A tryptophan on a β-strand, with loops and a short stretch of helix nearby, is the most distinctive residue of this site on a DUF2846 domain-containing protein from unclassified Betaproteobacteria.

Target sequence, possibly one domain of the protein: MWRAFIAITALAIAGCAQIPPSAEEIEAKKMEAVPGKAVVYIVQNPLGSYSAGLAFDDSTQITTYPGTFYRWVTAPGTRTIRSAEGNLNASVRLQVEAGKIYFVQHWVTGIRGSTTDSRLSRVDEKTGRQLVASGTLCCGSR

Starting 66-residue minibinder: SQEEEDFQEDMQLLIEMYKIVKEYEAAGLDPELIALYKADFEKYKKRLIEHSGREEEIEKRLKELQ

A model of the two together, with the target as the first chain:
């Protein structure tokens, strides 16, 4: 009896999506409220290659990147988020309540050889949750 | 060349913008937000056409995605 060896075909799976999220990102993506606090998600559009600065209540600053989100846990009351990049003065003012979750889109555009442009606007919960789910936790894990 | 590499990078970004808009439409996201994405895609496409002069190639590549 002759046994033919069947050639083993190596399946090359283009698995670039195999970078695992951090534990902090997994937790943030649960999108859960924090008792006594407001949670504000800021999601930067996935378009372009430009980082963008954000200022919270005109003091704390972070840098975000295309396709990333930031989870801001803050006190109830009036909160202000301002774009801190380029020639732009985009801002949004929120009235936030304890135990509630809010979603803001940071829309940042720019192409090779142009000035960065930005907008900040609150989005509804359905849209916000989908944008966060598609994003990556910003600025390295905290 | 540097010009060709730059075009391919910019074209790849434009393709990604198109795919994102289609994904968000299919997901039923906020129509006003989708309109902003579409406007930004059209602005970027026009800018790429003007800078490269390769309108027929760009339109052909985008039609192939449909």
């Amino acid at each position: 009896m002759w046994r033919a060896f069947i050639a083993i075909t190596a399946l090359a799976i283009a698995g670039c999506a195999q970078i695992p999220p951090s534990a902090e990102e997994i937790e943030a993506k649960k999108m859960e409220a924090v008792p006594g606090k407001a949670v504000v998600y800021i999601v930067q559009n996935p378009l372009g290659s430009y980082s963008a600065g954000l200022a919270f209540d005109d003091s704390t600053q972070i840098t975000t990147y295309p396709g990333t989100f930031y989870r801001w846990v803050t006190a109830p009351g009036t909160r202000t988020i301002r774009s801190a990049e380029g020639n732009l003065n985009a801002s949004v003012r929120l009235q936030v309540e304890a135990g509630k979750i809010y979603f803001v889109q940071h829309w940042v555009t720019g192409i090779r050889g142009s000035t960065t442009d930005s907008r900040l606007s609150r989005v509804d919960e359905k849209t916000g949750r989908q944008l966060v789910a598609s994003g990556t936790l910003c600025c390295g894990s905290r | 060349s540097q010009e060709e590499e730059d075009f391919q990078e910019d074209m790849q970004l434009l393709i990604e913008m198109y795919k994102i808009v289609k994904e968000y439409e299919a997901a039923g996201l906020d129509p006003e937000l989708i309109a902003l994405y579409k406007a930004d895609f059209e602005k970027y496409k026009k800018r790429l056409i003007e800078h490269s002069g390769r309108e027929e190639e760009i339109e052909k590549r985008l039609k192939e995605l449909q």

All structures are computed, and each change is judged by a score for the predicted interface, with nothing measured at the bench.

Initially, the binder's first helix runs from target R112 past P46 and L47 to L131. Its second helix meets the target's tryptophan, W107, along with Q105 and R119. Each variant is made from, and compared with, the reference, meaning the best design so far.

## Variant 1: G28Y

G28Y, in the loop after the binder's first helix, is computed to be unfavorable. The glycine forms a backbone hydrogen bond with target K126, whereas the tyrosine variant cannot be placed confidently. The loop may need glycine's backbone freedom.

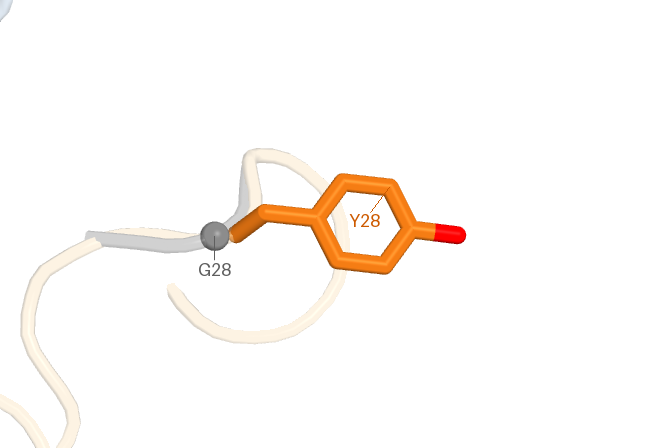
G28Y, with the old residue in gray and the new in orange; target residues, blue in other close-ups, are too distant to draw. The close-ups each come from a single predicted structure, whose polar contacts are dashed; the discussion ignores those that don't recur across predictions.

## Variant 2: D10Q

With D10Q in the first helix, the modelled interface deteriorates. The aspartate only grazes target R112, yet replacing it leaves no reliable pose. A negative charge near this arginine may help even without close contact.

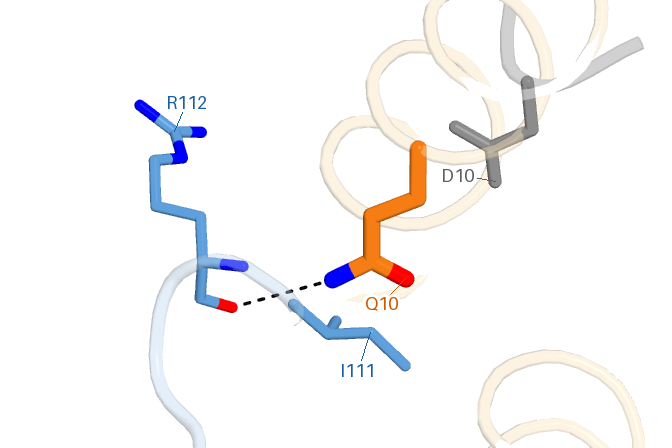
D10Q beside target I111 and R112.

## Variant 3: Y44F

Y44F, in the second helix, is inferior by the score. The tyrosine has only marginal contact with target I111, which does not explain why removing its hydroxyl makes the binder's placement uncertain.

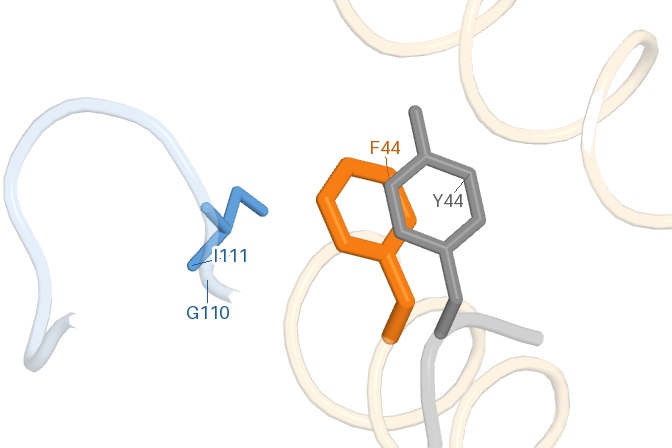
Y44F near target G110 and I111.

## Variant 4: I20L

I20L is predicted to strengthen binding and becomes the reference. At this first-helix position, leucine keeps isoleucine's packing against target P46 and L47 and also reaches W107. Moving the side-chain branch farther from the backbone appears to let the same hydrophobic volume bridge the target's loop and strand.

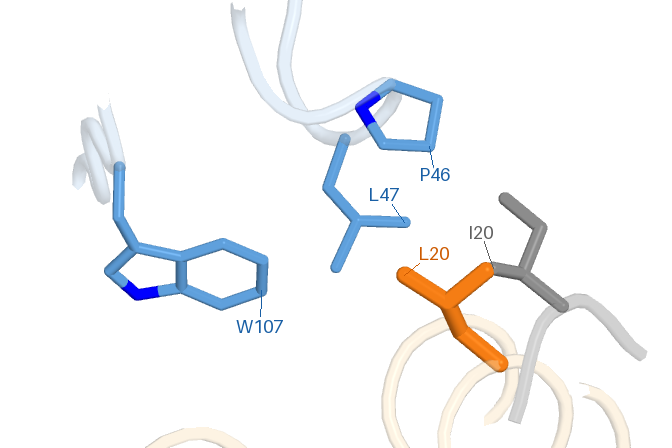
I20L with target P46, L47 and W107.

## Variant 5: D40W

D40W, in the second helix, is computed to be highly unfavorable. The aspartate rests against target W107, hydrogen-bonds to it and forms a salt bridge with target R119. The variant has no dependable pose, plausibly because a bulky, neutral ring cannot replace these carboxylate interactions.

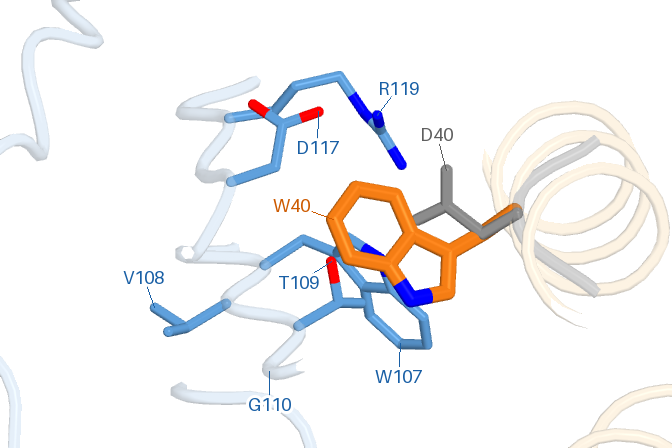
D40W laid onto the reference pose, with target W107, T109, D117 and R119.

## Variant 6: L13Y

The modelled interface improves greatly with L13Y, and this first-helix change is carried forward. Leucine merely brushes target L47, G48 and G110, while tyrosine packs against all three and hydrogen-bonds to the G110 backbone. Glycines leave the main chain accessible, which probably suits a flat ring with a polar tip.

Elsewhere, binder M17 and Y24 gain packing against target W107, and Y24 against Q105. Binder L20 and L29 lose theirs with target L47 and T127, respectively.

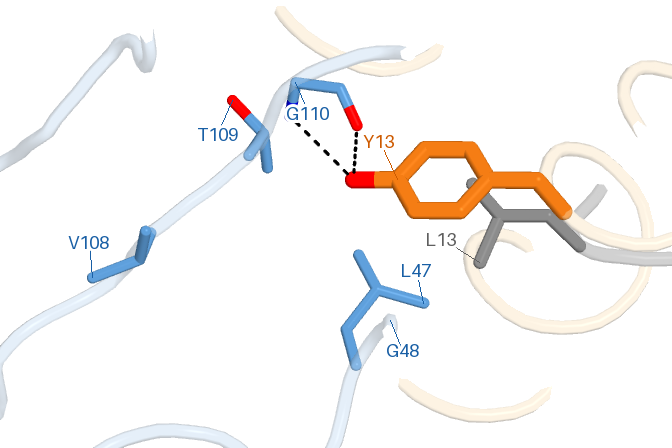
L13Y among target L47, G48 and G110.

## Variant 7: Y24K

Y24K is far inferior by the score. Late in the first helix, the tyrosine hydrogen-bonds to target Q105 and lies against Q105, W107 and L131. With lysine, no confident arrangement emerges, suggesting that a flexible, charged chain is a poor substitute on this partly hydrophobic surface.

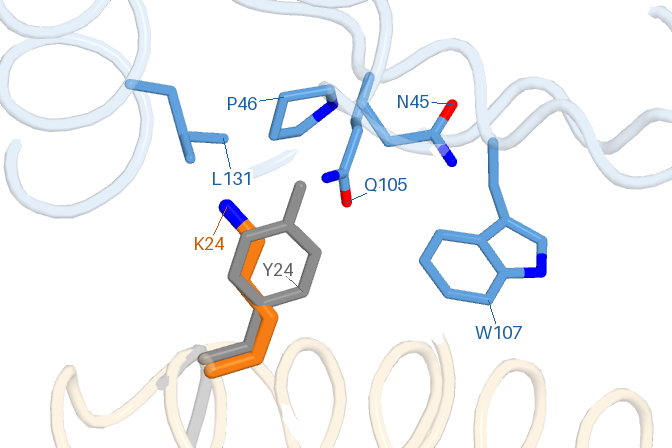
Y24K superimposed on the reference pose, near target Q105, W107 and L131.

## Variant 8: Y13H

Y13H is predicted to weaken binding sharply. Histidine scarcely reaches target L47 and G48 and loses the hydrogen bond to G110, perhaps because its smaller ring cannot span the gap. The binder shifts, gaining some packing elsewhere, but its M17 no longer packs against target W107 and its Y24 disengages from target Q105.

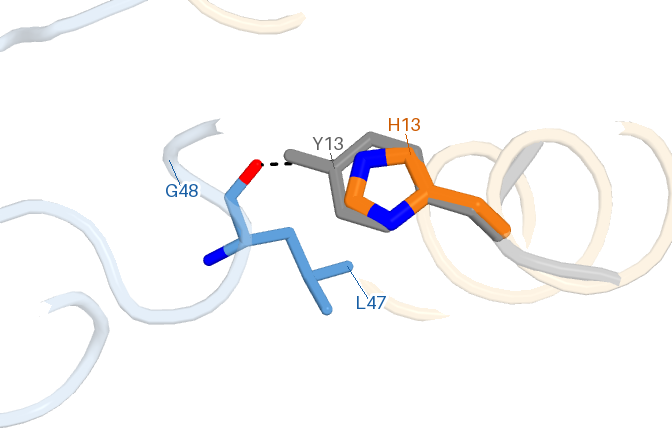
Y13H near target L47 and G48, with the old binder laid onto the new pose.

## Variant 9: L36W

L36W, in the second helix, is computed to be unfavorable. Tryptophan retains leucine's contact with target R119 and adds W107, and other contacts appear elsewhere. However, target R119 loses its packing with binder Y37 and its salt bridge with binder D40. These losses may outweigh the added surface.

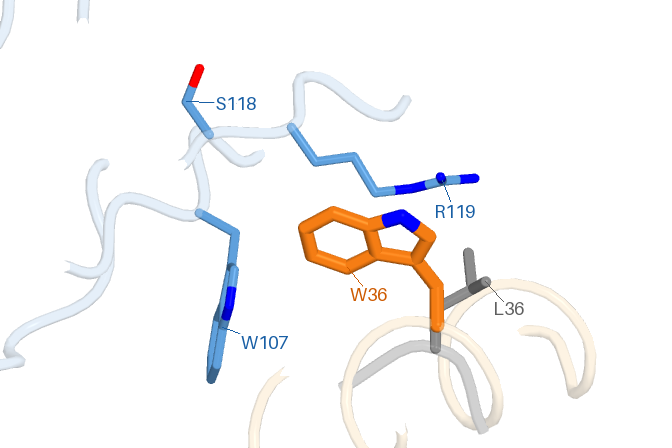
L36W beside target W107, S118 and R119.

## Variant 10: D6E

D6E, early in the first helix, is superior by the score and joins I20L+L13Y in the reference. Both acids pack against target R112 and form a salt bridge with it. Glutamate's extra methylene may let the helix settle while preserving that pairing: binder V21 now contacts target W107, although binder D40 comes close to the like-charged target D117.

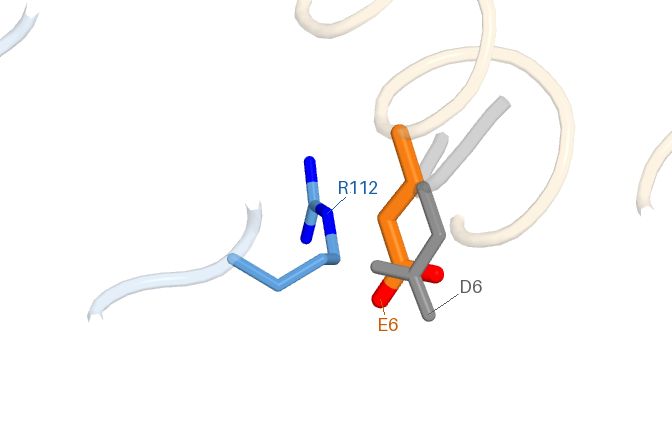
D6E next to target R112.

## Variant 11: Y37I

Y37I makes the modelled interface deteriorate markedly. From the second helix, the tyrosine hydrogen-bonds to target Q105 and packs against Q105, W107 and R119. Isoleucine keeps only W107, so hydrophobicity alone seems insufficient. Binder M17 and V21 also lose their packing with target W107, while binder D30 gains contact with target T127.

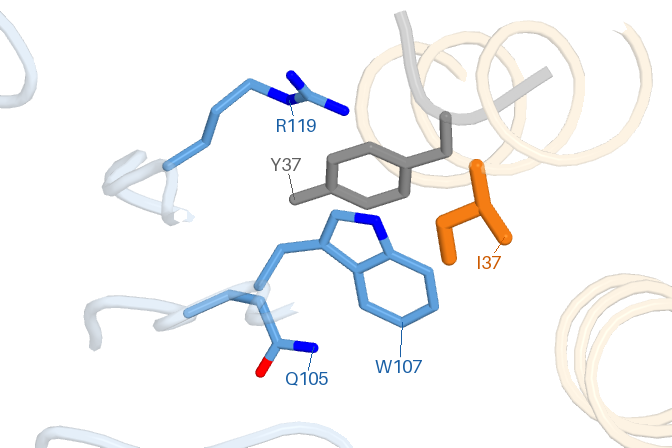
Y37I with target Q105, W107 and R119.

## Variant 12: Y24A

Y24A is predicted to weaken binding greatly. Alanine removes the ring and hydroxyl that engage target Q105, W107 and L131, and the binder is no longer reliably placed. A methyl group presumably leaves too much of this patch uncovered.

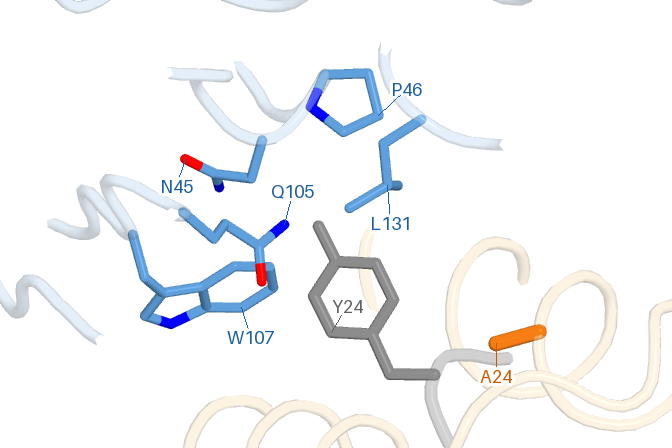
Y24A facing target Q105, W107 and L131.

## Variant 13: L33S

L33S, in the second helix, is far inferior by the score. Leucine sits against target S121, whereas serine only skims V123. Binder V21, L29 and Y37 also lose contacts, which suggests that the larger side chain helps seat the binder. A new hydrogen bond from binder Y44 to target T109 does not appear to compensate.

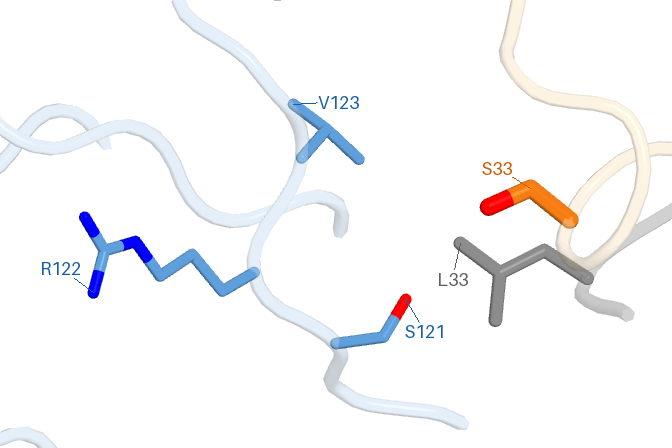
L33S near target S121, R122 and V123.

## Variant 14: L33M

L33M is computed to be unfavorable. Methionine trades leucine's contact with target S121 for V123 and T127, while binder L29 loses its packing with V123. The new side chain may compete with its neighbor for the same hydrophobic surface.

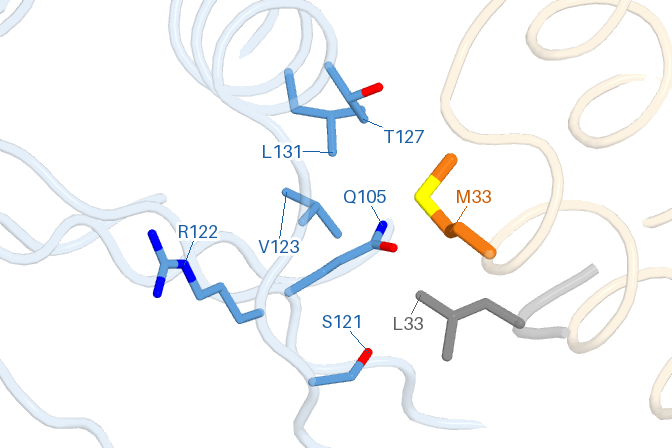
L33M with target S121, V123 and T127.

## Variant 15: E16K

E16K leaves the score essentially unchanged and is not adopted. Both side chains make only glancing contact with target L47, consistent with a peripheral first-helix position that tolerates either charge.

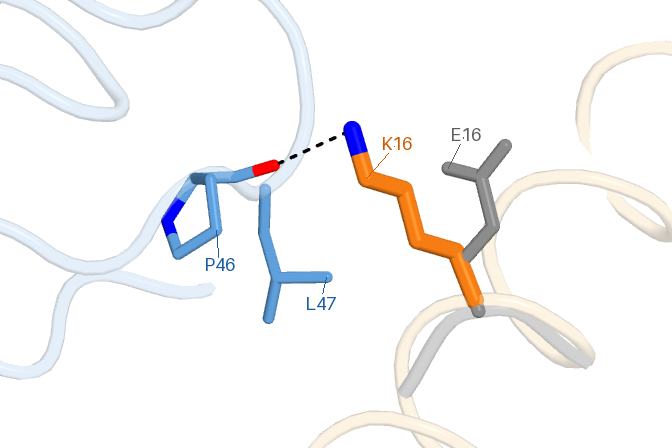
E16K beside target P46 and L47.

## Variant 16: Y13F

With Y13F, the modelled interface deteriorates. Phenylalanine still covers target L47, G48 and G110 and contacts T109 in place of I111, but it cannot hydrogen-bond to the G110 backbone. The penalty is smaller than for histidine, suggesting that both the ring's packing and the hydroxyl contribute.

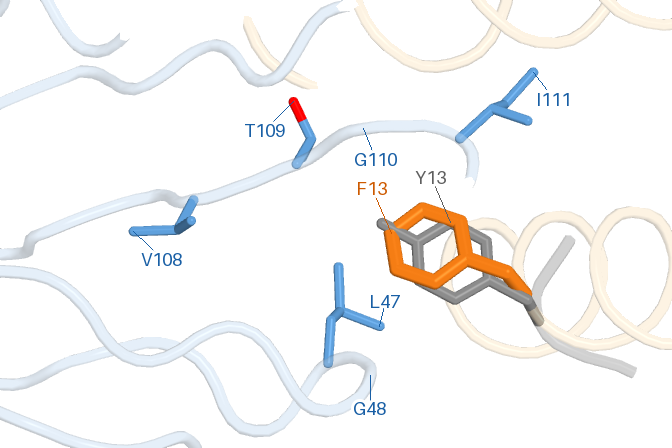
Y13F among target L47, G48, T109, G110 and I111.

## Variant 17: L33Q

L33Q is about neutral by the score, so the reference keeps leucine. Glutamine rests against target S121 just as leucine does. Taken with serine and methionine, which both lose that contact, this implies that fit matters more here than hydrophobicity.

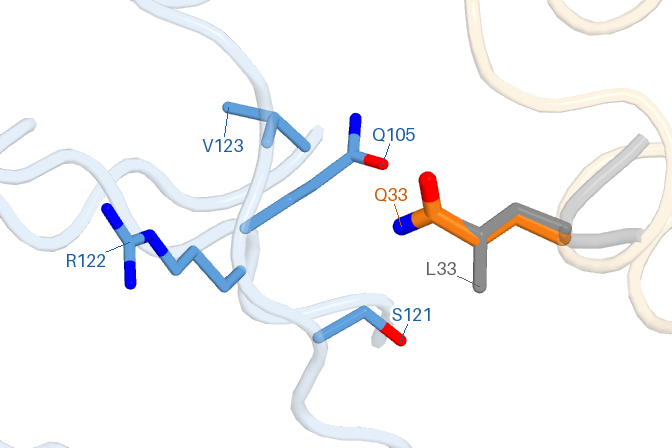
L33Q near target S121, R122 and V123.

## Variant 18: Y24Q

Y24Q is computed to be strongly unfavorable. Glutamine loses tyrosine's contacts with target Q105 and W107 and hardly reaches L131. The binder moves, and its Y13 and Y44 stop packing against target G110 and T109, respectively. The ring at position 24 may therefore help orient the whole binder.

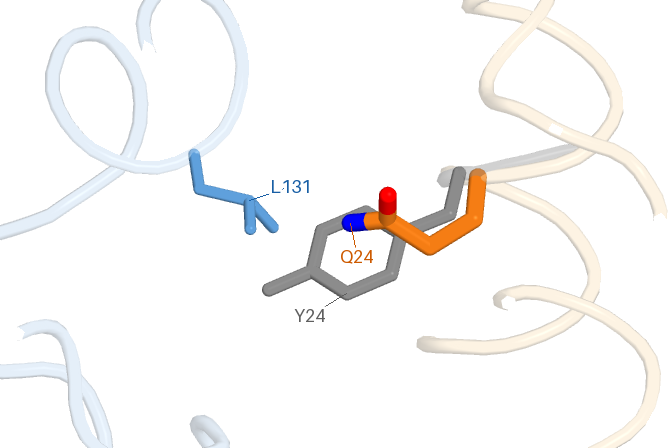
Y24Q near target L131, with the old binder laid onto the new pose.

## Variant 19: Y24N

Y24N is predicted to weaken binding substantially. In place of tyrosine's contacts with target Q105, W107 and L131, asparagine yields no trustworthy pose. As with glutamine, an amide's capacity for hydrogen bonding apparently cannot make up for the missing ring and reach.

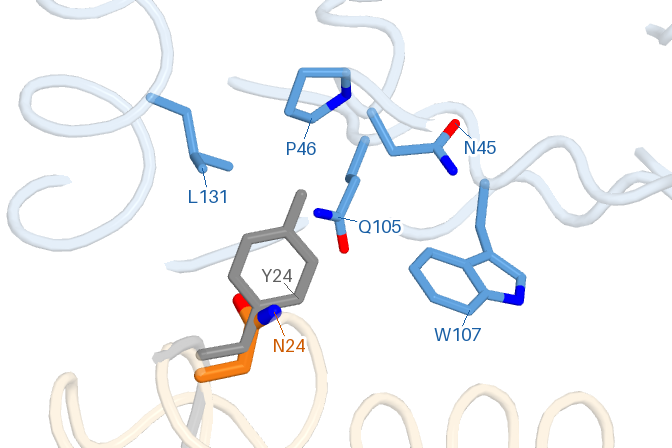
Y24N laid onto the reference pose, with target Q105, W107 and L131.

## What the predictions favor

The best design is D6E+L13Y+I20L, which is far superior to the start by the score and has a confidently predicted interface.

Final sequence: SQEEEEFQEDMQYLIEMYKLVKEYEAAGLDPELIALYKADFEKYKKRLIEHSGREEEIEKRLKELQ

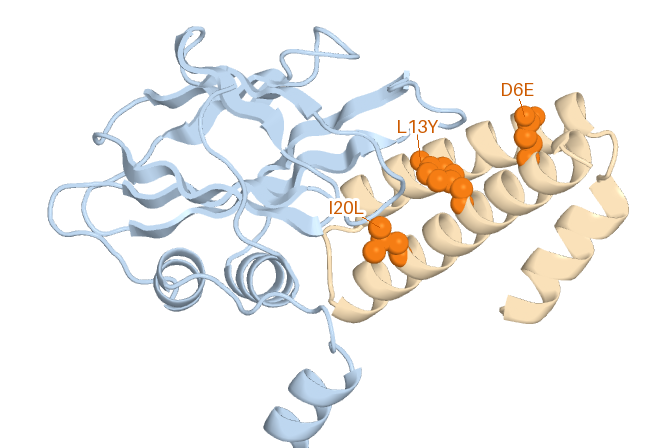
The final complex, with the target in pale blue, the binder in pale orange and the side chains changed by D6E+L13Y+I20L as orange spheres.

The predictions favor three binder tyrosines that combine packing with a hydrogen bond. Y13 covers target L47, G48 and I111 and bonds to the G110 backbone, while Y24 and Y37 both lie against target W107 and bond to Q105. Binder M17, L20 and V21 add hydrophobic packing around the tryptophan, with leucine preferred to isoleucine at position 20.

Acidic side chains are favored opposite the target's arginines. Binder E6, E9 and D10 pair with target R112, with glutamate preferred to aspartate at position 6, and binder D40 pairs with target R119. Binder position 33 suits a side chain that fits against target S121, either leucine or glutamine, while position 16 accepts either charge.

The predictions disfavor replacing the three tyrosines with smaller or nonaromatic residues, removing the hydroxyl from binder Y13 or Y44, and neutralizing D10. They also argue against large aromatics at binder positions 28, 36 and 40, even where the added bulk makes new contacts.